# Mutating a nanobody against a bacterial DUF4019 protein

The starting design was a nanobody that sat against a bacterial DUF4019 domain-containing protein using all three CDRs and part of its framework.

Target: MKKYYIYWLLIIACGLSACGKPSSSHAEQEKAATDAALAWLALIDKGSYKESWEQSAVPFKNSLTPEKWAEMVKPVRAPLGKVESREVRNRDYMTELPGAPKGEYVIIQFKTQFENKKDAIETVTPMLEDGKWKVSGYFIK

Starting nanobody: QVQLQESGGGLVQAGGSLRLSCAASGSKLDKATVTWYRQAPGKQREWVATMLPNGRIRYASSVEGRFTLSRDNAKNTVYLQMNSLKPEDTAVYYCNLQTISSDYWGQGTQVTVSS

This is the structural model for those sequences.
């Protein structure tokens, strides 16, 4: 059975297999969160790292500056080249994550092919903030 | 390559104190989230405390007020000061270092609190 870890800069490592259950009861939230994640990733894909920080949730913005964010993400993403494909692999809706404020989160894994890396997994975690889904974490392996 | 070295575990009586260390090499702590977890035999791994890249800290409710997380950037080391230890704090404590693209775990250090 495959085990995955919740990765994001902000907070949260969950001993994973107990945190998310497959459920279609949250399809609307998952769709909206996925749309927000894709819009945010478009900023990352074109190198607009400071703009991606500006569009992030407040807990993300409170954990680092836009300059620090750009310094961290550019060396990881720029060498990968253009995105050739990106597909949702998994989505988990959650209201409780270890180390995070209580709220609504969707943990989204994408299977992504880049010019220079064909087997990447991107984890993007939008959270609901004032009625809008905003990214609160990003991890790429 | 990032490596983590945990230390400071041991046997202590209830009410006592220990300080755990997690020394990192190959990554700077102001670019990482550092988290302590613990796992008692037969139990799920439990989140204990997290330090964000900017130094902000969050604690699990079970340890808040008793445990203190701190960072020494010059030594690239995170410390978990554990005070007022209870038998239920007995566990293997793991340091986890997470960057935007990497997830590293220490080997674990045993903490045993006797009554």
């Amino acid at each position: 059975m495959k085990k995955y870890y919740i990765y994001w800069l902000l907070i949260i490592a969950c001993g994973l297999s107990a945190c998310g259950k497959p459920s279609s009861s949250h399809a609307e939230q998952e769709k909206a969160a996925t749309d927000a994640a894709l819009a945010w990733l478009a900023l990352i894909d074109k190198g607009s790292y400071k703009e991606s920080w500006e569009q992030s949730a407040v807990p993300f913005k409170n954990s680092l500056t836009p300059e620090k964010w750009a310094e961290m993400v550019k060396p990881v993403r720029a060498p990968l080249g253009k995105v050739e494909s990106r597909e949702v692999r998994n989505r988990d809706y959650m209201t409780e994550l270890p180390g995070a404020p209580k709220g609504e989160y969707v943990i989204i894994q994408f299977k992504t092919q880049f010019e220079n890396k064909k087997d990447a997994i991107e984890t993007v975690t939008p959270m609901l903030e004032d009625g809008k889904w905003k990214v609160s974490g990003y991890f790429i392996k | 390559q990032v490596q983590l070295q945990e230390s400071g575990g041991g046997l202590v009586q209830a009410g006592g104190s220990l300080r755990l260390s997690c020394a990192a090499s190959g990554s700077k702590l102001d670019k990482a989230t550092v988290t302590w977890y613990r796992q008692a035999p037969g139990k799920q791994r439990e989140w204990v405390a997290t330090m964000l890249p900017n130094g902000r800290i969050r604690y699990a409710s079970s340890v808040e007020g008793r445990f203190t997380l701190s960072r020494d950037n010059a030594k690239n080391t995170v410390y978990l000061q554990m005070n007022s230890l209870k038998p239920e704090d007995t566990a293997v404590y793991y340091c986890n270092l997470q960057t935007i693209s990497s997830d590293y775990w220490g080997q674990g250090t045993q903490v045993t609190v006797s009554s």

Every structure and binding change here was computed rather than measured. Numbering is sequential along each chain, with no antibody scheme.

In CDR1, D30 and K31 formed salt bridges with a target helix. CDR2 lay against target N62 and S63 and, with framework W47, reached the target's P98–P101 loop. CDR3 placed I100 among hydrophobic target side chains, next to a strand. This design was the first reference, the running best against which variants were compared.

## 1. S101D

In CDR3, S101 rested against target V76. The predicted effect of aspartate was strongly negative. No reliable pose emerged, but a charge beside valine would probably be costly to desolvate.

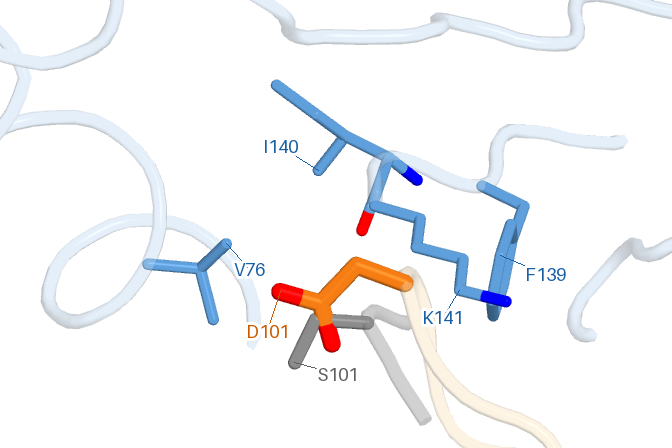
S101D overlaid on the reference pose, with the old side chain gray, the new one orange and target V76, F139, I140 and K141 blue. These views use one predicted model apiece and draw its polar contacts as dashes; some don't hold up in repeat predictions, and the text doesn't count them.

## 2. S102M

The next binder residue, S102, only grazed target F139. Methionine left predicted binding about the same. The pose moved, but the contact stayed marginal, suggesting that the longer chain found little to bury.

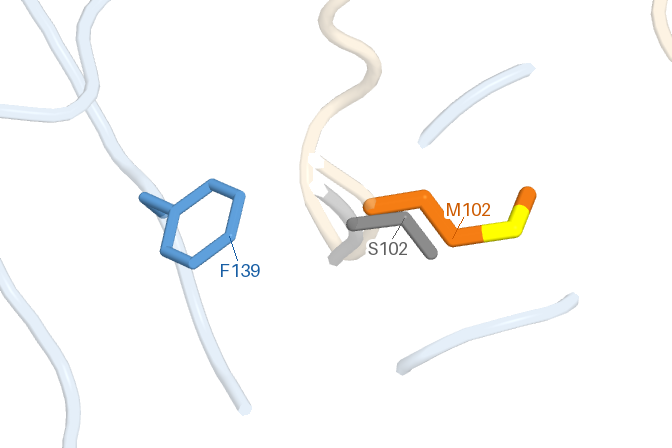
S102M beside target F139.

## 3. D30L

Leucine replaced CDR1's D30, the salt-bridge partner of target K68. This variant was expected to be a weaker binder. Its placement was uncertain, though losing the charge pair was a plausible cause.

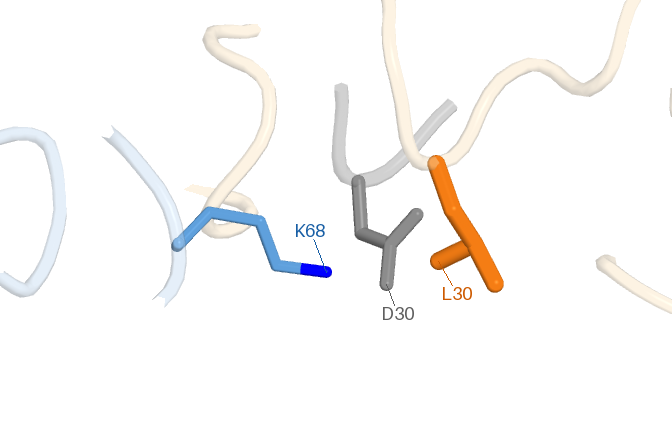
D30L with target K68.

## 4. I100W

Binder I100 nestled among target W69, V73, V76 and Y138, and made a backbone-to-backbone hydrogen bond with target I140. Tryptophan was expected to give a much weaker binder. The variant could not be placed reliably, perhaps because the indole was too bulky for this hollow.

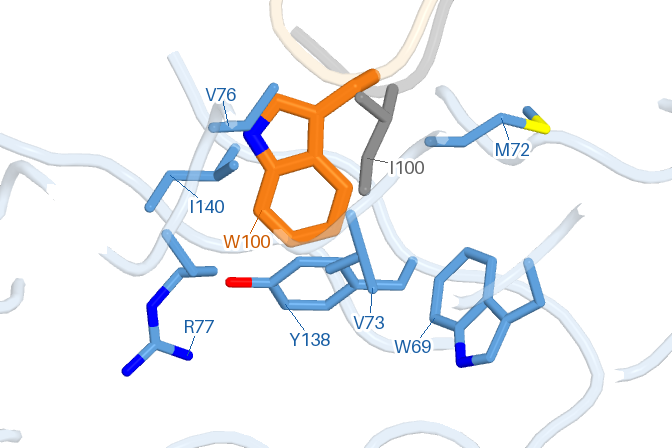
I100W overlaid on the reference pose, near target W69, V73, V76, Y138 and I140.

## 5. S102P

Proline replaced binder S102, at the edge of target F139. The predicted effect was strongly negative, and there was no dependable pose. Proline restricts the backbone and removes its NH, so it may have distorted CDR3.

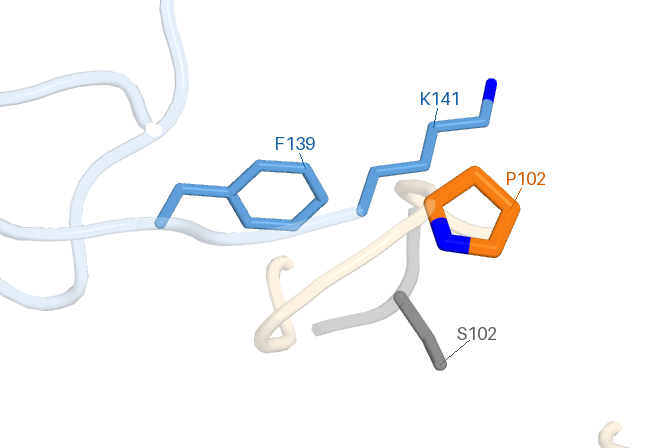
S102P overlaid on the reference pose, with target F139 and K141.

## 6. N54D

CDR2's N54 lay against target S63 and hydrogen-bonded to the target backbone at N62 and S63. With aspartate, a weaker binder was expected. The pose was uncertain, but chemistry suggested a reason: an amide can donate hydrogen bonds to backbone carbonyls, whereas a carboxylate cannot.

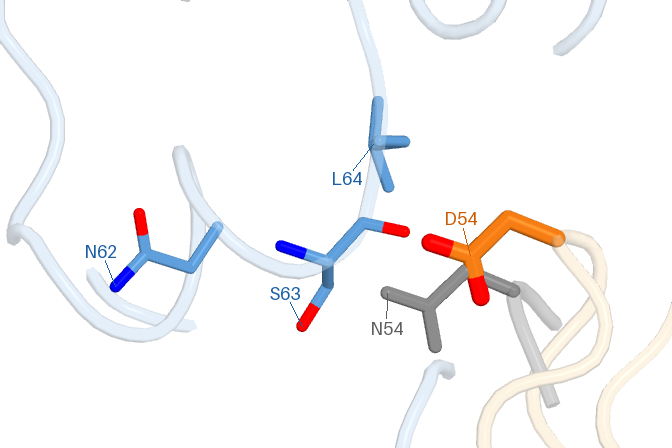
N54D alongside target N62, S63 and L64.

## 7. K31Y

CDR1's K31 leaned on target E71 and formed a salt bridge with it. The tyrosine variant was expected to be a much stronger binder and became the reference. Y31 hydrogen-bonded to target E71 and also lay against target M72. The ring probably helped by covering hydrophobic helix surface while its hydroxyl preserved a polar link.

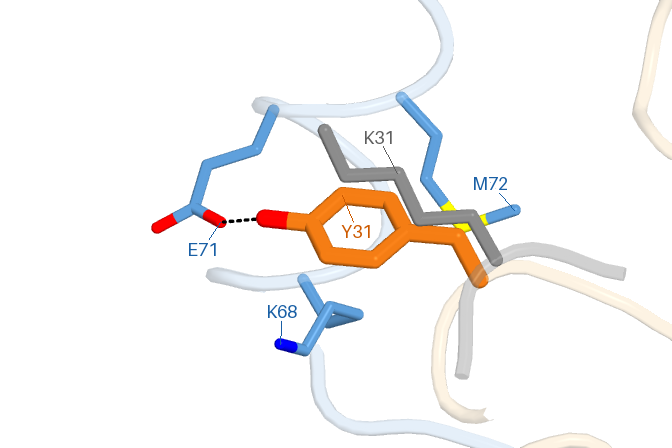
K31Y with target K68, E71 and M72.

## 8. S102H

With Y31 in place, binder S102 still skimmed target F139. The predicted effect of histidine was neutral. The nanobody shifted without engaging that phenylalanine any further, so the imidazole apparently added little.

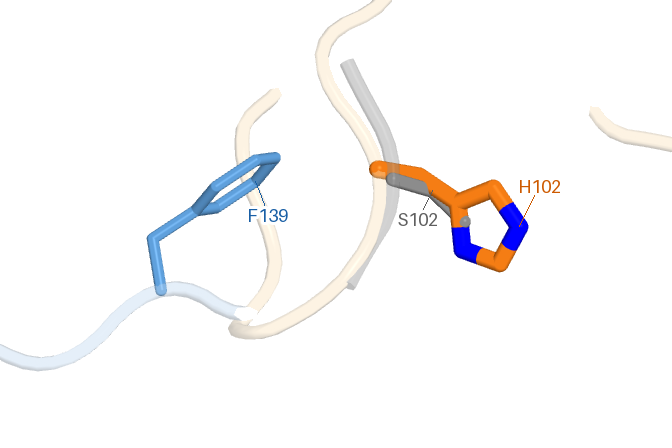
S102H near target F139.

## 9. S102W

The same binder serine, lightly touching target F139, became tryptophan. The predicted effect was negative. Local contact remained faint, while the pose moved and binder R56 lost the hydrogen bond it made to the target N62 backbone in the reference. Such a large ring may have disturbed the overall seating.

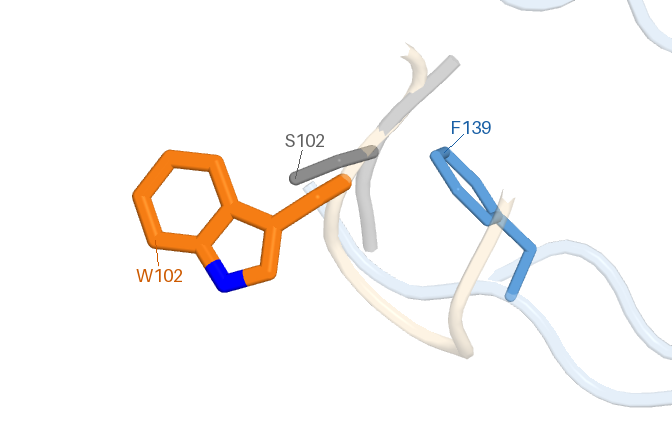
S102W next to target F139.

## 10. N96D

At the base of CDR3, N96 had no consistent target contact. Aspartate was expected to make a weaker binder. D96 merely brushed target Y5, which did not explain the loss.

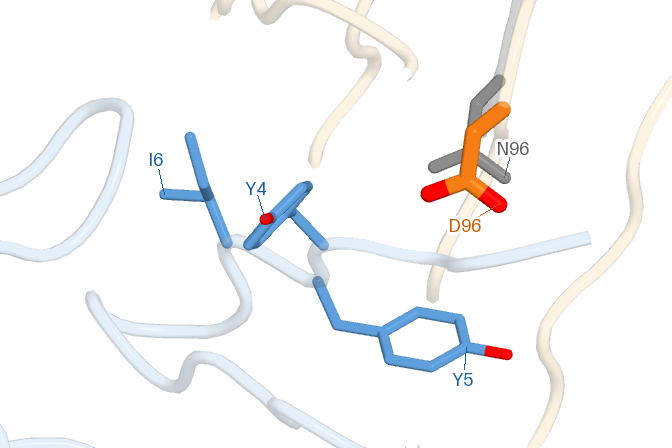
N96D with target Y4, Y5 and I6.

## 11. R58V

CDR2's R58 hydrogen-bonded to the backbone of target G99 and rested on target P101. Valine had a negative predicted effect. In a shifted pose, V58 touched G99 but kept neither original interaction, presumably because it lacked arginine's reach and side-chain donors.

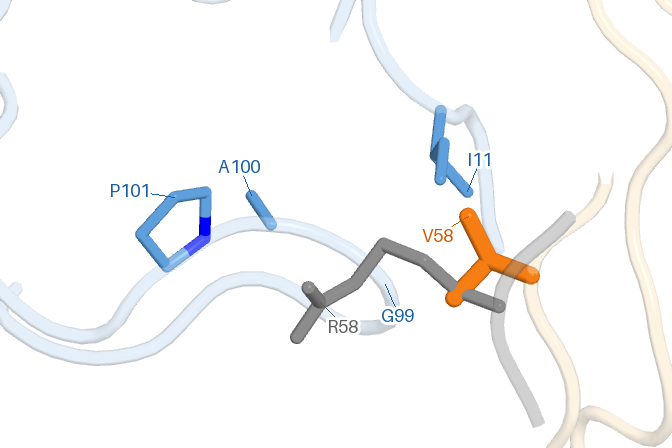
R58V beside target G99, A100 and P101.

## 12. T99I

In CDR3, T99 made only glancing contact with target F139. The isoleucine variant was expected to be a much weaker binder. That contact stayed slight, and binder R56 lost its hydrogen bond to the target N62 backbone. These changes hardly explained so large a drop; an altered CDR3 shape was one possibility.

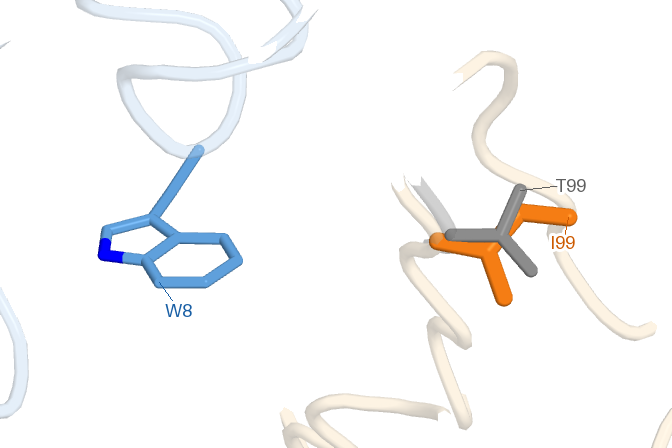
T99I with target W8.

## 13. R56L

Leucine replaced R56, the CDR2 residue bonded to the target N62 backbone. Predicted binding was essentially unchanged. The pose adjusted and L56 only grazed N62. The hydrogen bond therefore seemed dispensable, and its loss alone was unlikely to explain S102W or T99I.

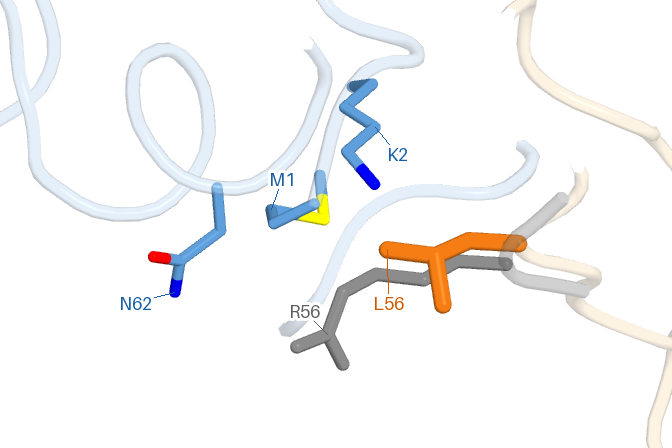
R56L near target M1, K2 and N62.

## 14. T33V

CDR1's T33 just reached target L9. The predicted effect of valine was neutral. V33 sat more fully against that leucine, but the extra hydrophobic contact apparently brought no net benefit.

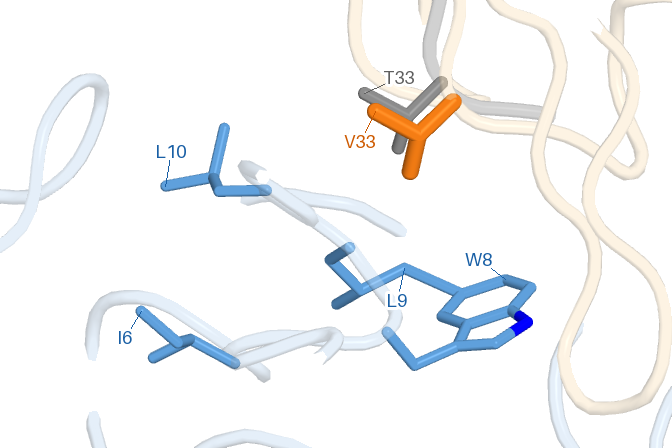
T33V among target I6, W8, L9 and L10.

## 15. I100V

In the reference, binder I100 contacted target W69, V73 and V76 and paired its backbone with target I140. Valine was expected to bind about equally well. V100 kept the backbone bond and met target W69, M72 and Y138. The hollow seemed to accommodate a smaller branched residue far more easily than tryptophan.

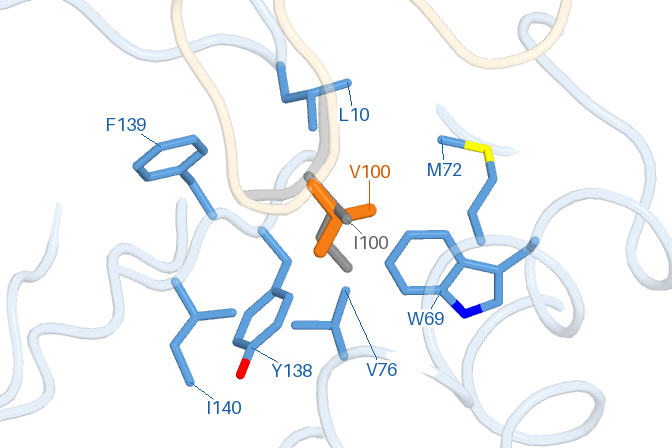
I100V with target W69, M72, V76, Y138 and I140.

## 16. T33D

Binder T33, in faint contact with target L9, became aspartate. The predicted effect was positive, and K31Y/T33D became the reference. D33 only brushed target Y7 and W8, so the contacts left the gain unexplained.

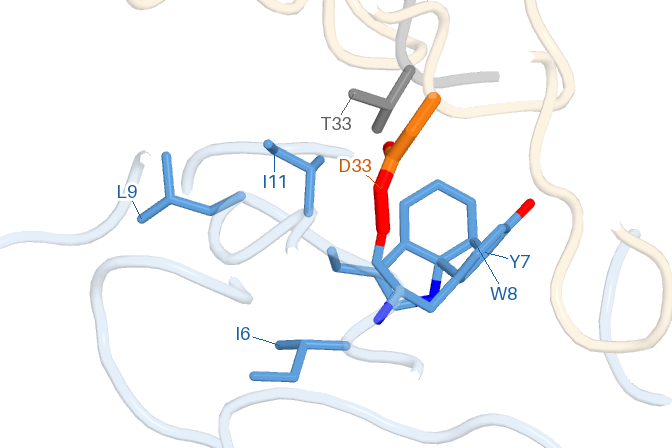
T33D near target Y7, W8 and L9.

## 17. L52Y

CDR2's L52 rested on target S63. The tyrosine variant was expected to be a stronger binder, making K31Y/T33D/L52Y the reference. Y52 lay against the same serine. Its broader ring may have fitted that surface better, although no new partner accounted for the improvement.

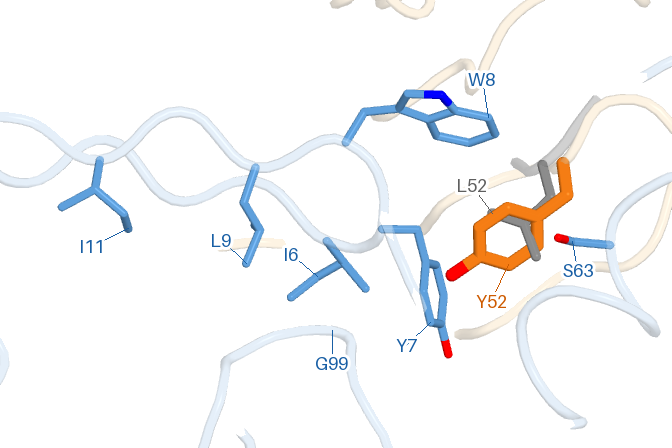
L52Y with target Y7, W8, S63 and G99.

## 18. P53A

Also in CDR2, P53 sat against target L64. The predicted effect of alanine was strongly negative, so proline stayed. The pose shifted, leaving A53 in only slight contact with target S63 and L64. Proline probably supplied both hydrophobic contact and the rigidity to position its neighbours.

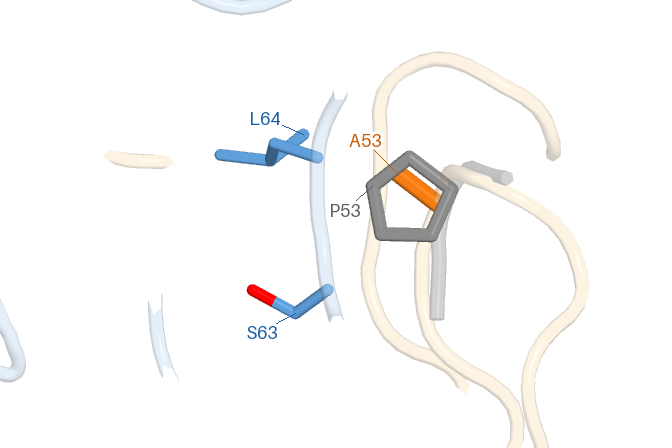
P53A beside target S63 and L64.

## The final design and what this target wants

The best design was K31Y/T33D/L52Y. It was expected to be a much stronger binder than the start, and its interface was predicted with confidence.

Final nanobody: QVQLQESGGGLVQAGGSLRLSCAASGSKLDYADVTWYRQAPGKQREWVATMYPNGRIRYASSVEGRFTLSRDNAKNTVYLQMNSLKPEDTAVYYCNLQTISSDYWGQGTQVTVSS

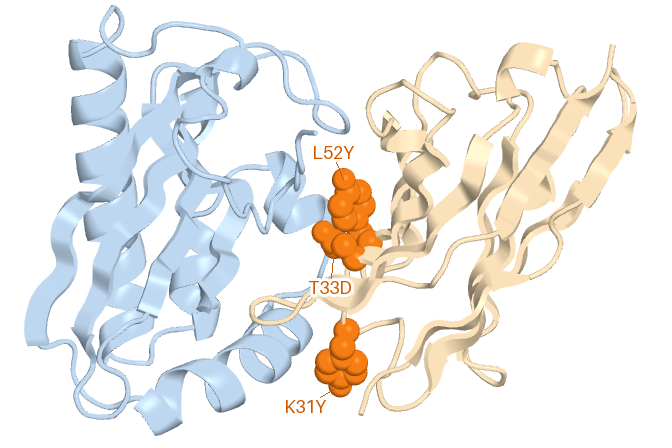
The final complex, with the target pale blue, the binder pale orange and the K31Y/T33D/L52Y side chains as orange spheres.

Along the target's K68–V76 helix, the predictions favor an acidic binder residue at 30 for target K68, and tyrosine at 31 to engage both target E71 and M72. Binder position 100 suits a compact branched hydrophobe, isoleucine or valine, with its backbone bonded to target I140.

In CDR2, they favor Y52 and P53 against target S63 and L64, an amide at 54 for the adjacent target backbone, and a long donor such as arginine at 58 for the target's G99–P101 loop. Aspartate is favored at binder position 33, for unclear reasons. Binder W47 on target P98 and G99, and binder Q98 on target W8 and F139, also formed part of the interface but were never mutated.

The predictions argue against aspartate at binder positions 54, 96 and 101, tryptophan at 100 or 102, proline at 102, alanine at 53 and isoleucine at 99. They also disfavor trading D30 or R58 for an aliphatic residue. Leucine at 56 and methionine or histidine at 102 appear tolerated, with no predicted gain.